# Reading a nanobody interface on a DUF1488 protein

A phenylalanine stands where a loop carrying arginine and serine runs into a strand, marking one side of this site on a DUF1488 domain-containing protein from Hyphomicrobiales. The binder is a nanobody. All structures and effects here come from computational predictions assessed at the interface, not from measurements.

Target sequence: MMAISFPNTSRSYDPLKRCVRFWGYDSTFEISFYLAEDALQKFSPQPQMDEAVSLSVFDGNRKRIERAAHAAYERQRRSFYMLSKADF

Starting nanobody: EVQLVESGGGLVQAGGSLRLSCAASGFTLSTAYTTWYRQAPGKEREWVAAIERRGGTTYADSVKGRFTISRDNSKNTVYLQMNSLKPEDTAVYYCNVDLRIGPGLYRAYWGQGTQVTVSS

The two are predicted to dock like this:
């Protein structure tokens, strides 16, 4: 059984941080993840990356993103992660 | 009322040190994930360092080994010790927390920022 799961499919865009926030769970512990804009640009290059585009790219790549988040959690157990293009 | 107040910025020579403070009120910092960001003129805000609820720390590659984030729970304050400062560290430094306001719902709070200027 995997140590972290992603049953909460919510995500939100933070315009000041220019990232998409999502969550994983290790039992009842909530683990916060941010996906940086440079990773989104790597998945789908866009001339402008506003909220609607960022969330659309996130949704289209969610399985890949969650796989990277799982790997980061297995590498080092924390409660917060900033995932960038280097994590893909 | 949730507030974050940064202090400790100023003008310093390259190679010097500064200690920034982020004093929190209206919530307990030990229950939150606290992050330092910085923004140089004409640039986007850049993530610098973070301290998680259990005290674990992470750093951007550009500051690793030079900056240290810490928390004093008795003073409800997070610090950023900045050593070996370089002109490229010149920026407004911001303290940020994301507080849970419901299941899967968070609200971001930012301080006003404190200016750090590193002269060559």
């Amino acid at each position: 059984m995997m140590a972290i799961s992603f049953p909460n499919t919510s995500r939100s865009y933070d315009p000041l941080k220019r990232c998409v926030r999502f969550w994983g769970y290790d039992s009842t512990f909530e683990i916060s993840f941010y996906l940086a804009e440079d990773a989104l640009q790597k998945f789908s290059p866009q001339p402008q990356m506003d909220e609607a585009v960022s969330l659309s790219v996130f949704d289209g790549n969610r399985k890949r993103i969650e796989r990277a988040a799982h790997a980061a959690y297995e590498r080092q157990r924390r409660s917060f992660y900033m995932l960038s293009k280097a994590d893909f | 009322e949730v507030q974050l107040v940064e202090s400790g910025g100023g003008l310093v020579q390259a190679g010097g040190s500064l200690r920034l403070s982020c004093a929190a009120s209206g919530f307990t910092l030990s229950t939150a994930y606290t992050t330092w960001y910085r923004q140089a003129p004409g640039k986007e805000r850049e993530w610098v360092a973070a301290i998680e609820r259990r005290g674990g720390t992470t750093y951007a590659d550009s500051v690793k080994g030079r900056f240290t984030i810490s928390r004093d729970n008795s003073k409800n304050t997070v610090y950023l010790q900045m050593n070996s400062l370089k002109p490229e560290d010149t920026a407004v430094y911001y303290c940020n927390v994301d507080l849970r306001i419901g299941p899967g719902l968070y609200r971001a709070y930012w301080g006003q920022g404190t200016q750090v200027t590193v002269s060559s």

Numbering runs sequentially along each chain, without an antibody scheme. Replacements are in the binder, and the residues they contact belong to the target. Each design is compared with the parent sequence, the best so far.

## CDR2 and CDR3 across the site

Q: Gly56 in CDR2 has no steady contact, while Asp98 in CDR3 pairs with Lys17 and Arg21 and hydrogen-bonds to Tyr34, near the like-charged Asp14. Would G56D/D98E be a predicted upgrade?

A: Yes, an upgrade, and it becomes the parent sequence. Asp56 reaches Arg78 and hydrogen-bonds to Ser79, while Glu98 keeps only the Arg21 salt bridge. The added loop contacts or relief from Asp14 could be responsible.

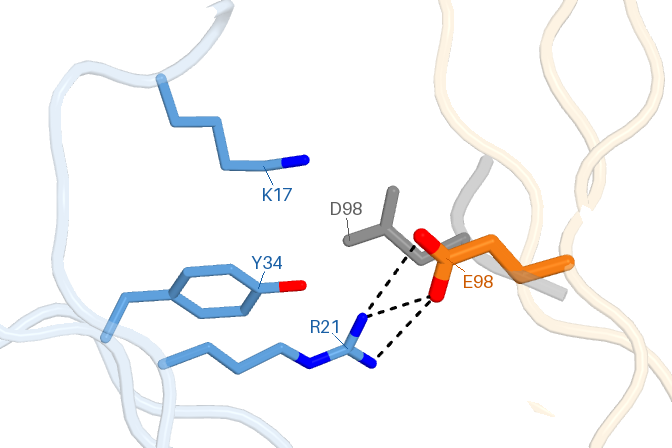
D98E beside target Lys17, Arg21 and Tyr34, with the old side chain gray, the new orange and target residues blue. Dashes in these pictures mark polar contacts in a single prediction; the text goes by what most predictions agree on, which may be fewer bonds.

Q: Arg54 in CDR2 rests on Phe29, and Gly102 in CDR3 has no steady contact. How would predicted binding shift with R54Y/G102K?

A: It would likely weaken, so the parent stays. No reliable binding arrangement emerges, leaving the cause unclear.

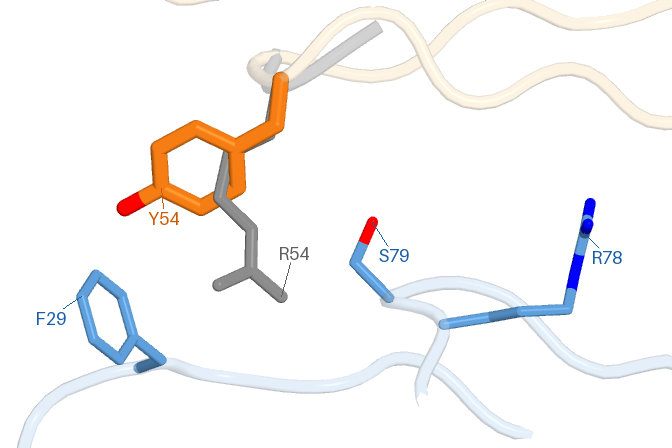
R54Y laid onto the earlier pose, near target Phe29, Arg78 and Ser79.

Q: In CDR2, Thr57's backbone bonds to Arg78 and Thr58 touches Phe80. Tyr106 in CDR3 lies against Arg21 and Trp23 and hydrogen-bonds to Glu30. Does T57D/T58Y/Y106K favour or disfavour modelled binding?

A: It strongly disfavours it and is dropped. The complex is too uncertain to blame any one replacement.

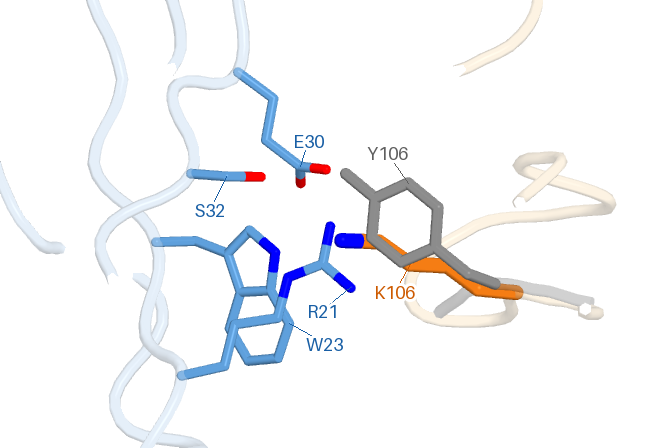
Y106K laid onto the earlier pose, near target Arg21, Trp23, Glu30 and Ser32.

## The target's aromatic residues and loop

Q: Thr58 touches only Phe80. Is T58L predicted to be affinity-enhancing, affinity-reducing or neutral?

A: Strongly enhancing, and it is carried forward. Leu58 nestles against Tyr34, Phe80, Tyr81 and Met82. A larger, nonpolar side chain probably covers this hydrophobic patch better.

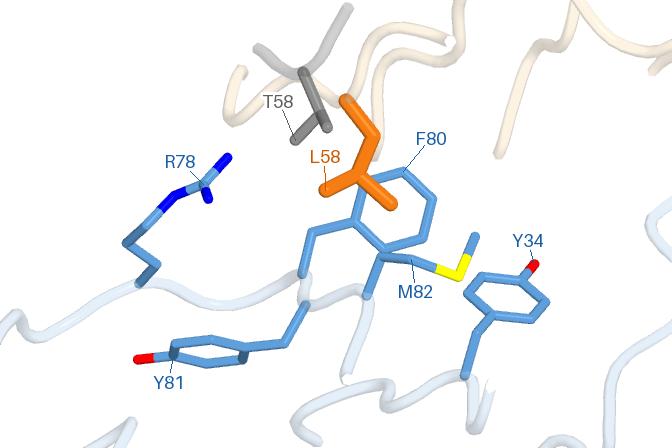
T58L among target Tyr34, Arg78, Phe80, Tyr81 and Met82.

Q: Tyr106 spans Arg21, Trp23 and Glu30. Is Y106D bad news for predicted binding?

A: Yes, very bad news, and tyrosine stays. Asp106 forms a salt bridge with Arg21 but leaves Trp23 and Glu30, and binder Arg100 and Gly104 also lose contacts with Glu30. A charge pair apparently cannot replace the ring's packing.

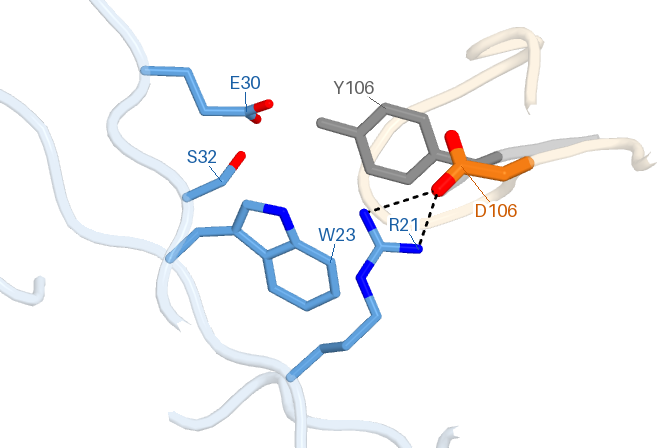
Y106D near target Arg21, Trp23, Glu30 and Ser32.

Q: Glu52 in CDR2 hydrogen-bonds to Ser79 and touches Phe80. Suppose someone swaps in E52D. Is that a predicted upgrade?

A: Yes, and it joins the parent sequence. Asp52 keeps those contacts and adds a bond to Phe80's backbone, while binder Asp56 settles against Phe80. The shorter acid probably lets the loops fit more closely.

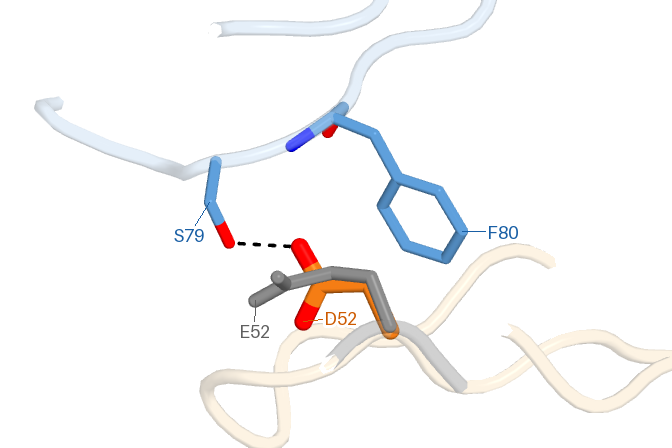
E52D beside target Ser79 and Phe80.

Q: Asp56 lies against Arg78 and Phe80 and hydrogen-bonds to Ser79. How would modelled binding respond to D56N?

A: It would probably weaken greatly, so aspartate stays. Asn56 keeps the hydrogen bonds but loses Phe80. Since the shapes are so similar, the missing negative charge beside Arg78 is the likelier cause.

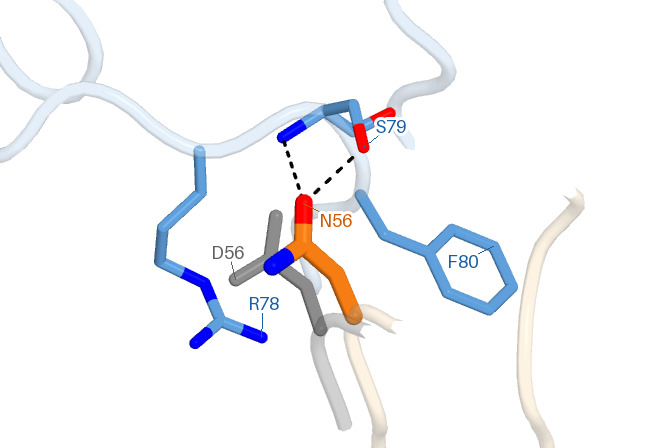
D56N beside target Arg78, Ser79 and Phe80.

Q: Leu58 covers Tyr34, Phe80, Tyr81 and Met82. Does L58I favour or disfavour predicted binding?

A: It does neither, and leucine remains. Ile58 reaches the same residues, suggesting that nonpolar bulk matters more than branching.

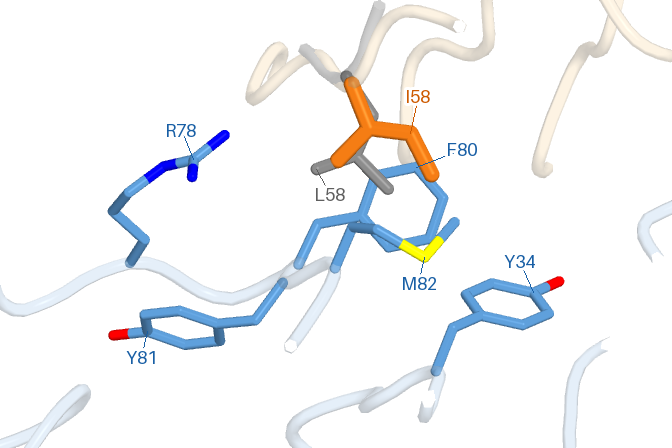
L58I among target Tyr34, Arg78, Phe80, Tyr81 and Met82.

## The strands and their charged neighbours

Q: Tyr33 in CDR1 contacts Ser32 and Phe80, Thr57's backbone bonds to Arg78, and Ala108 in CDR3 has no steady partner. Is Y33N/T57I/A108D predicted to enhance affinity, reduce it or be neutral?

A: It is enhancing, and all three are carried forward. Asn33 only grazes Arg21 and Tyr34, Ile57 keeps the backbone bond, and Asp108 pairs with Lys17 despite nearby Asp14. That salt bridge may help, but its effect is not isolated.

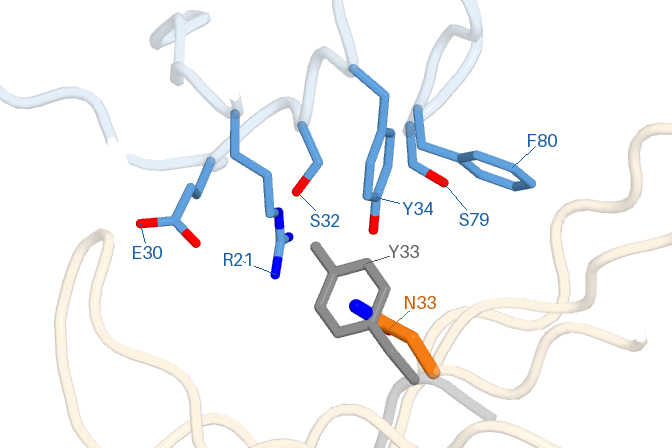
Y33N near target Arg21, Glu30, Ser32, Tyr34, Ser79 and Phe80.

Q: Tyr106 still rests on Arg21 and Trp23 and bonds to Glu30. Is Y106H bad news for modelled binding?

A: Yes, very bad news, so the parent stands. His106 hydrogen-bonds to Trp23 and Glu30 but leaves Arg21, and binder Asp56 loses a salt bridge with Arg78. The smaller ring probably fills this space less well.

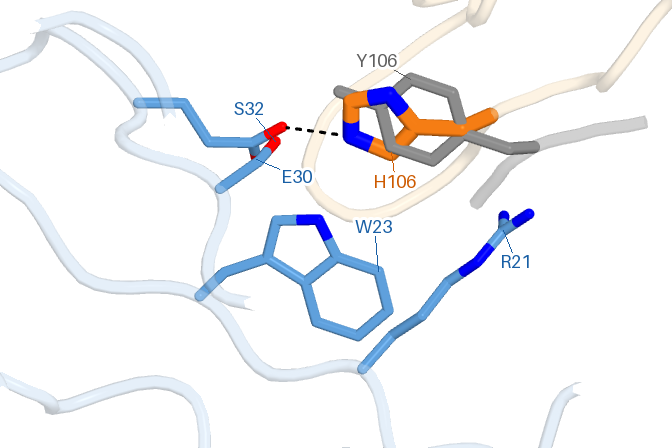
Y106H near target Arg21, Trp23, Glu30 and Ser32.

Q: Asp56 pairs with Arg78, and Asp108 with Lys17. Would swapping in D56S/D108F be a predicted upgrade?

A: No, a large downgrade, and it is set aside. Ser56 still touches Ser79 and Phe80, while Phe108 finds no steady partner. Losing both salt bridges is a plausible cause.

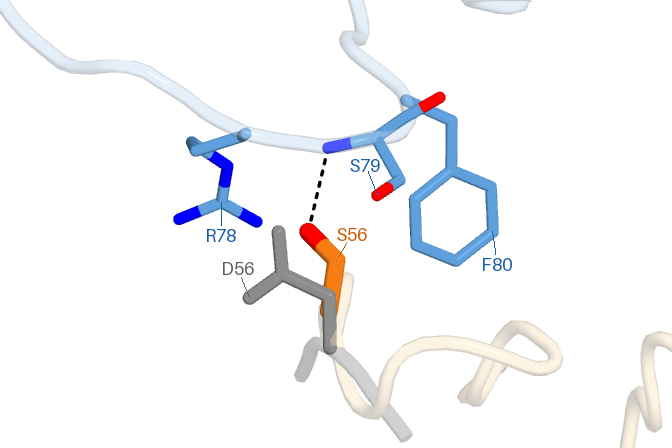
D56S beside target Arg78, Ser79 and Phe80.

Q: Asn33 grazes the target, Asp52 holds Ser79 and Phe80, and Glu98 now engages Lys17, Arg21 and Tyr34. How would predicted binding shift with N33H/D52G/E98T?

A: It would likely weaken sharply, leaving the parent unchanged. His33 gains contacts with Tyr34 and Phe80, but Gly52 barely reaches the loop and Thr98 only hydrogen-bonds to Lys17. Removing the two acids probably outweighs the gains.

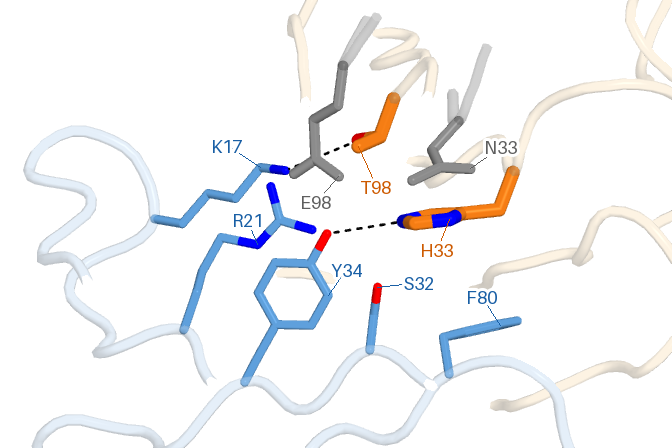
E98T and N33H near target Lys17, Arg21, Ser32, Tyr34 and Phe80.

Q: Asp52 bonds to Ser79, while in CDR3 Arg100 pairs with Glu30 and Gly104's backbone bonds to it. Does D52T/R100Y/G104S favour or disfavour computed binding?

A: It strongly disfavours it and is discarded. Thr52 keeps similar contacts and Ser104 adds hydrogen bonds to Asn8, Tyr25 and Glu30, but Tyr100 hardly reaches Glu30. That lost salt bridge, and binder Asp56's with Arg78, may explain the drop.

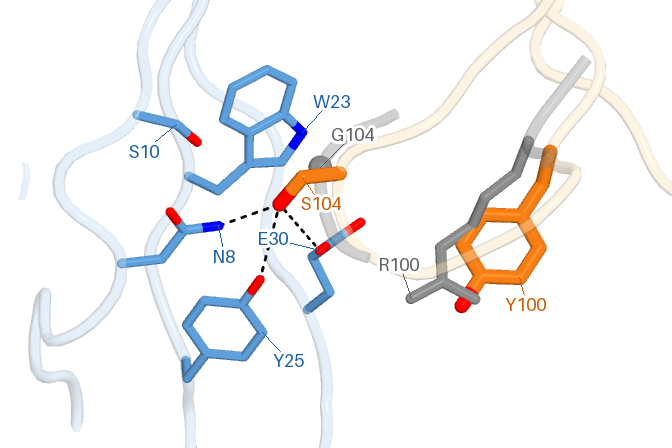
G104S and R100Y near target Asn8, Ser10, Trp23, Tyr25 and Glu30.

## From Phe80 to Lys17 on the target

Q: Ala50 in CDR2 touches Phe80. Is A50V predicted to be affinity-enhancing, affinity-reducing or neutral?

A: Affinity-reducing, so alanine stays. Val50 still touches Phe80, but framework contacts rearrange and binder Asp56 loses its Arg78 salt bridge. The extra bulk may nudge the binder out of place.

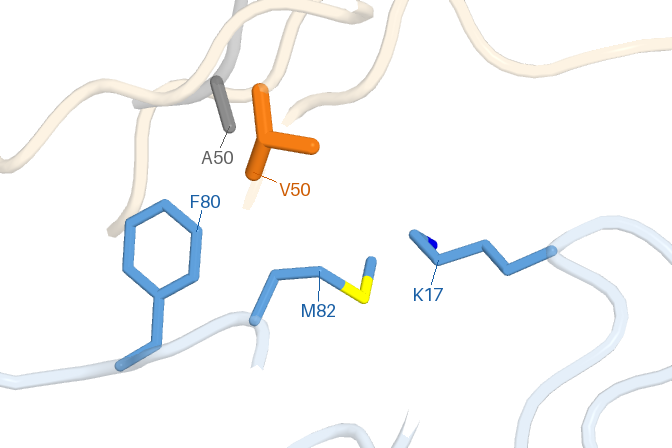
A50V near target Lys17, Phe80 and Met82.

Q: Glu98 pairs with Lys17 and Arg21, and Tyr106 rests on Arg21 and Trp23. Is E98A/Y106K bad news for predicted binding?

A: Yes, very bad news, and neither is kept. Both new residues lack steady contacts and the binder shifts, probably because two anchors around Arg21 vanish together.

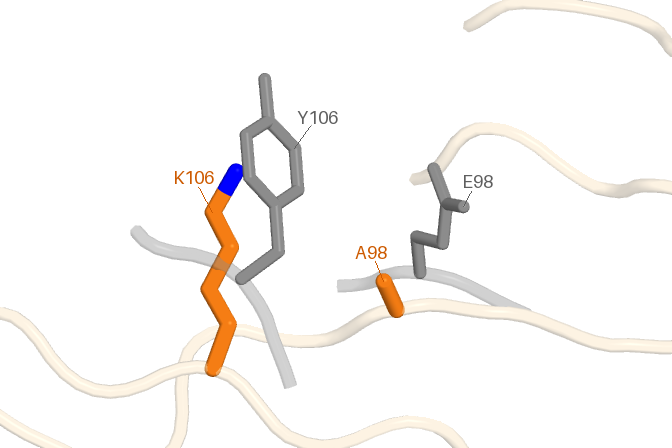
Y106K and E98A, with the old binder laid onto the new pose and no target residue close enough to draw.

Q: Asn33 grazes the target, Arg54 touches Ser79 and bonds to Glu30's backbone, and Asp56 pairs with Arg78. Would N33Q/R54H/D56L be a predicted upgrade?

A: No, a downgrade, so the parent holds. Gln33 reaches Tyr34 and Phe80, but His54 only brushes Ser79 and Leu56 merely leans on Arg78. The lost polar contacts may be the cost.

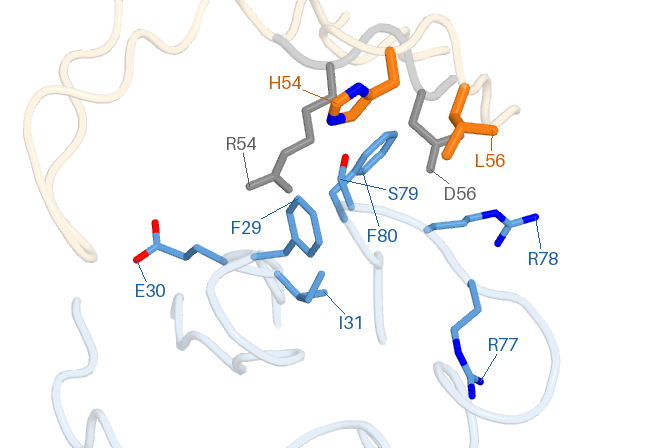
D56L and R54H near target Phe29, Glu30, Ile31, Arg77, Arg78, Ser79 and Phe80.

Q: Asn96 in CDR3 hydrogen-bonds to Lys17, and Arg100 pairs with Glu30. How would modelled binding shift with N96W/R100K?

A: It would likely weaken greatly, and neither is adopted. Lys100 keeps the salt bridge. Trp96 trades the hydrogen bond for packing on Leu16 and Lys17, and framework Trp110 loses Lys17. Crowding is plausible, though either replacement could contribute.

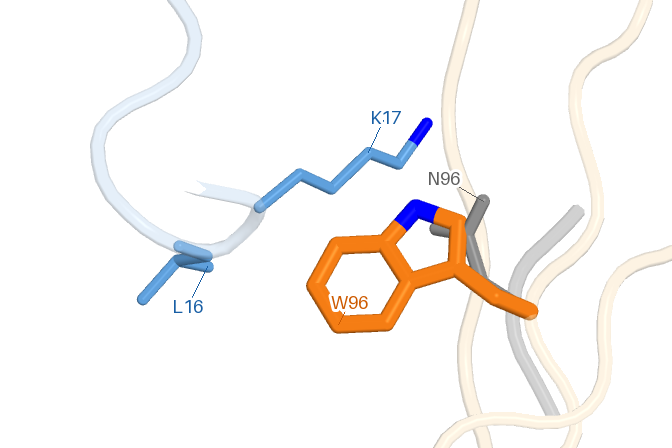
N96W beside target Leu16 and Lys17.

## The whole interface

The best design carries Y33N/E52D/G56D/T57I/T58L/D98E/A108D. It is predicted to bind far better than the start, with a confidently modelled interface.

Final sequence: EVQLVESGGGLVQAGGSLRLSCAASGFTLSTANTTWYRQAPGKEREWVAAIDRRGDILYADSVKGRFTISRDNSKNTVYLQMNSLKPEDTAVYYCNVELRIGPGLYRDYWGQGTQVTVSS

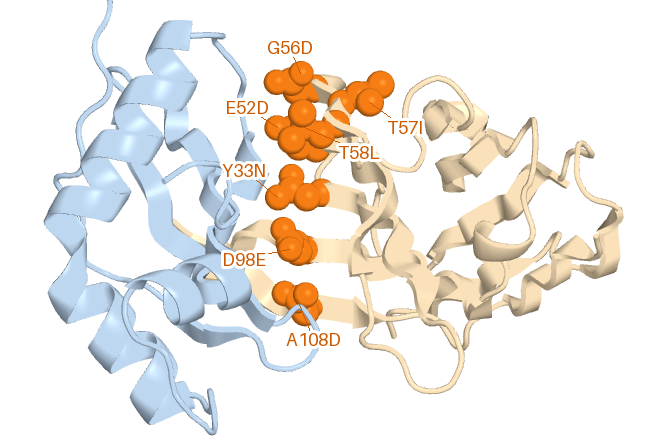
The final complex, with the target pale blue, the binder pale orange and side chains that differ from the start as orange spheres.

The predictions favour leucine or isoleucine at binder position 58 and a small alanine at 50, both against target Phe80. The target's Arg78–Ser79 loop suits aspartates at 52 and 56, while its Arg21, Trp23 and Glu30 suit tyrosine at 106.

Less certainly, since these positions change only in combinations, the models favour acids at binder 98 and 108 facing target Lys17 and Arg21, asparagine at 96 beside Lys17, and arginines at 54 and 100 toward Glu30.

They argue against neutralising binder Asp56, replacing Tyr106 with a smaller or charged residue, enlarging Ala50, or giving up salt bridges for extra hydrogen bonds.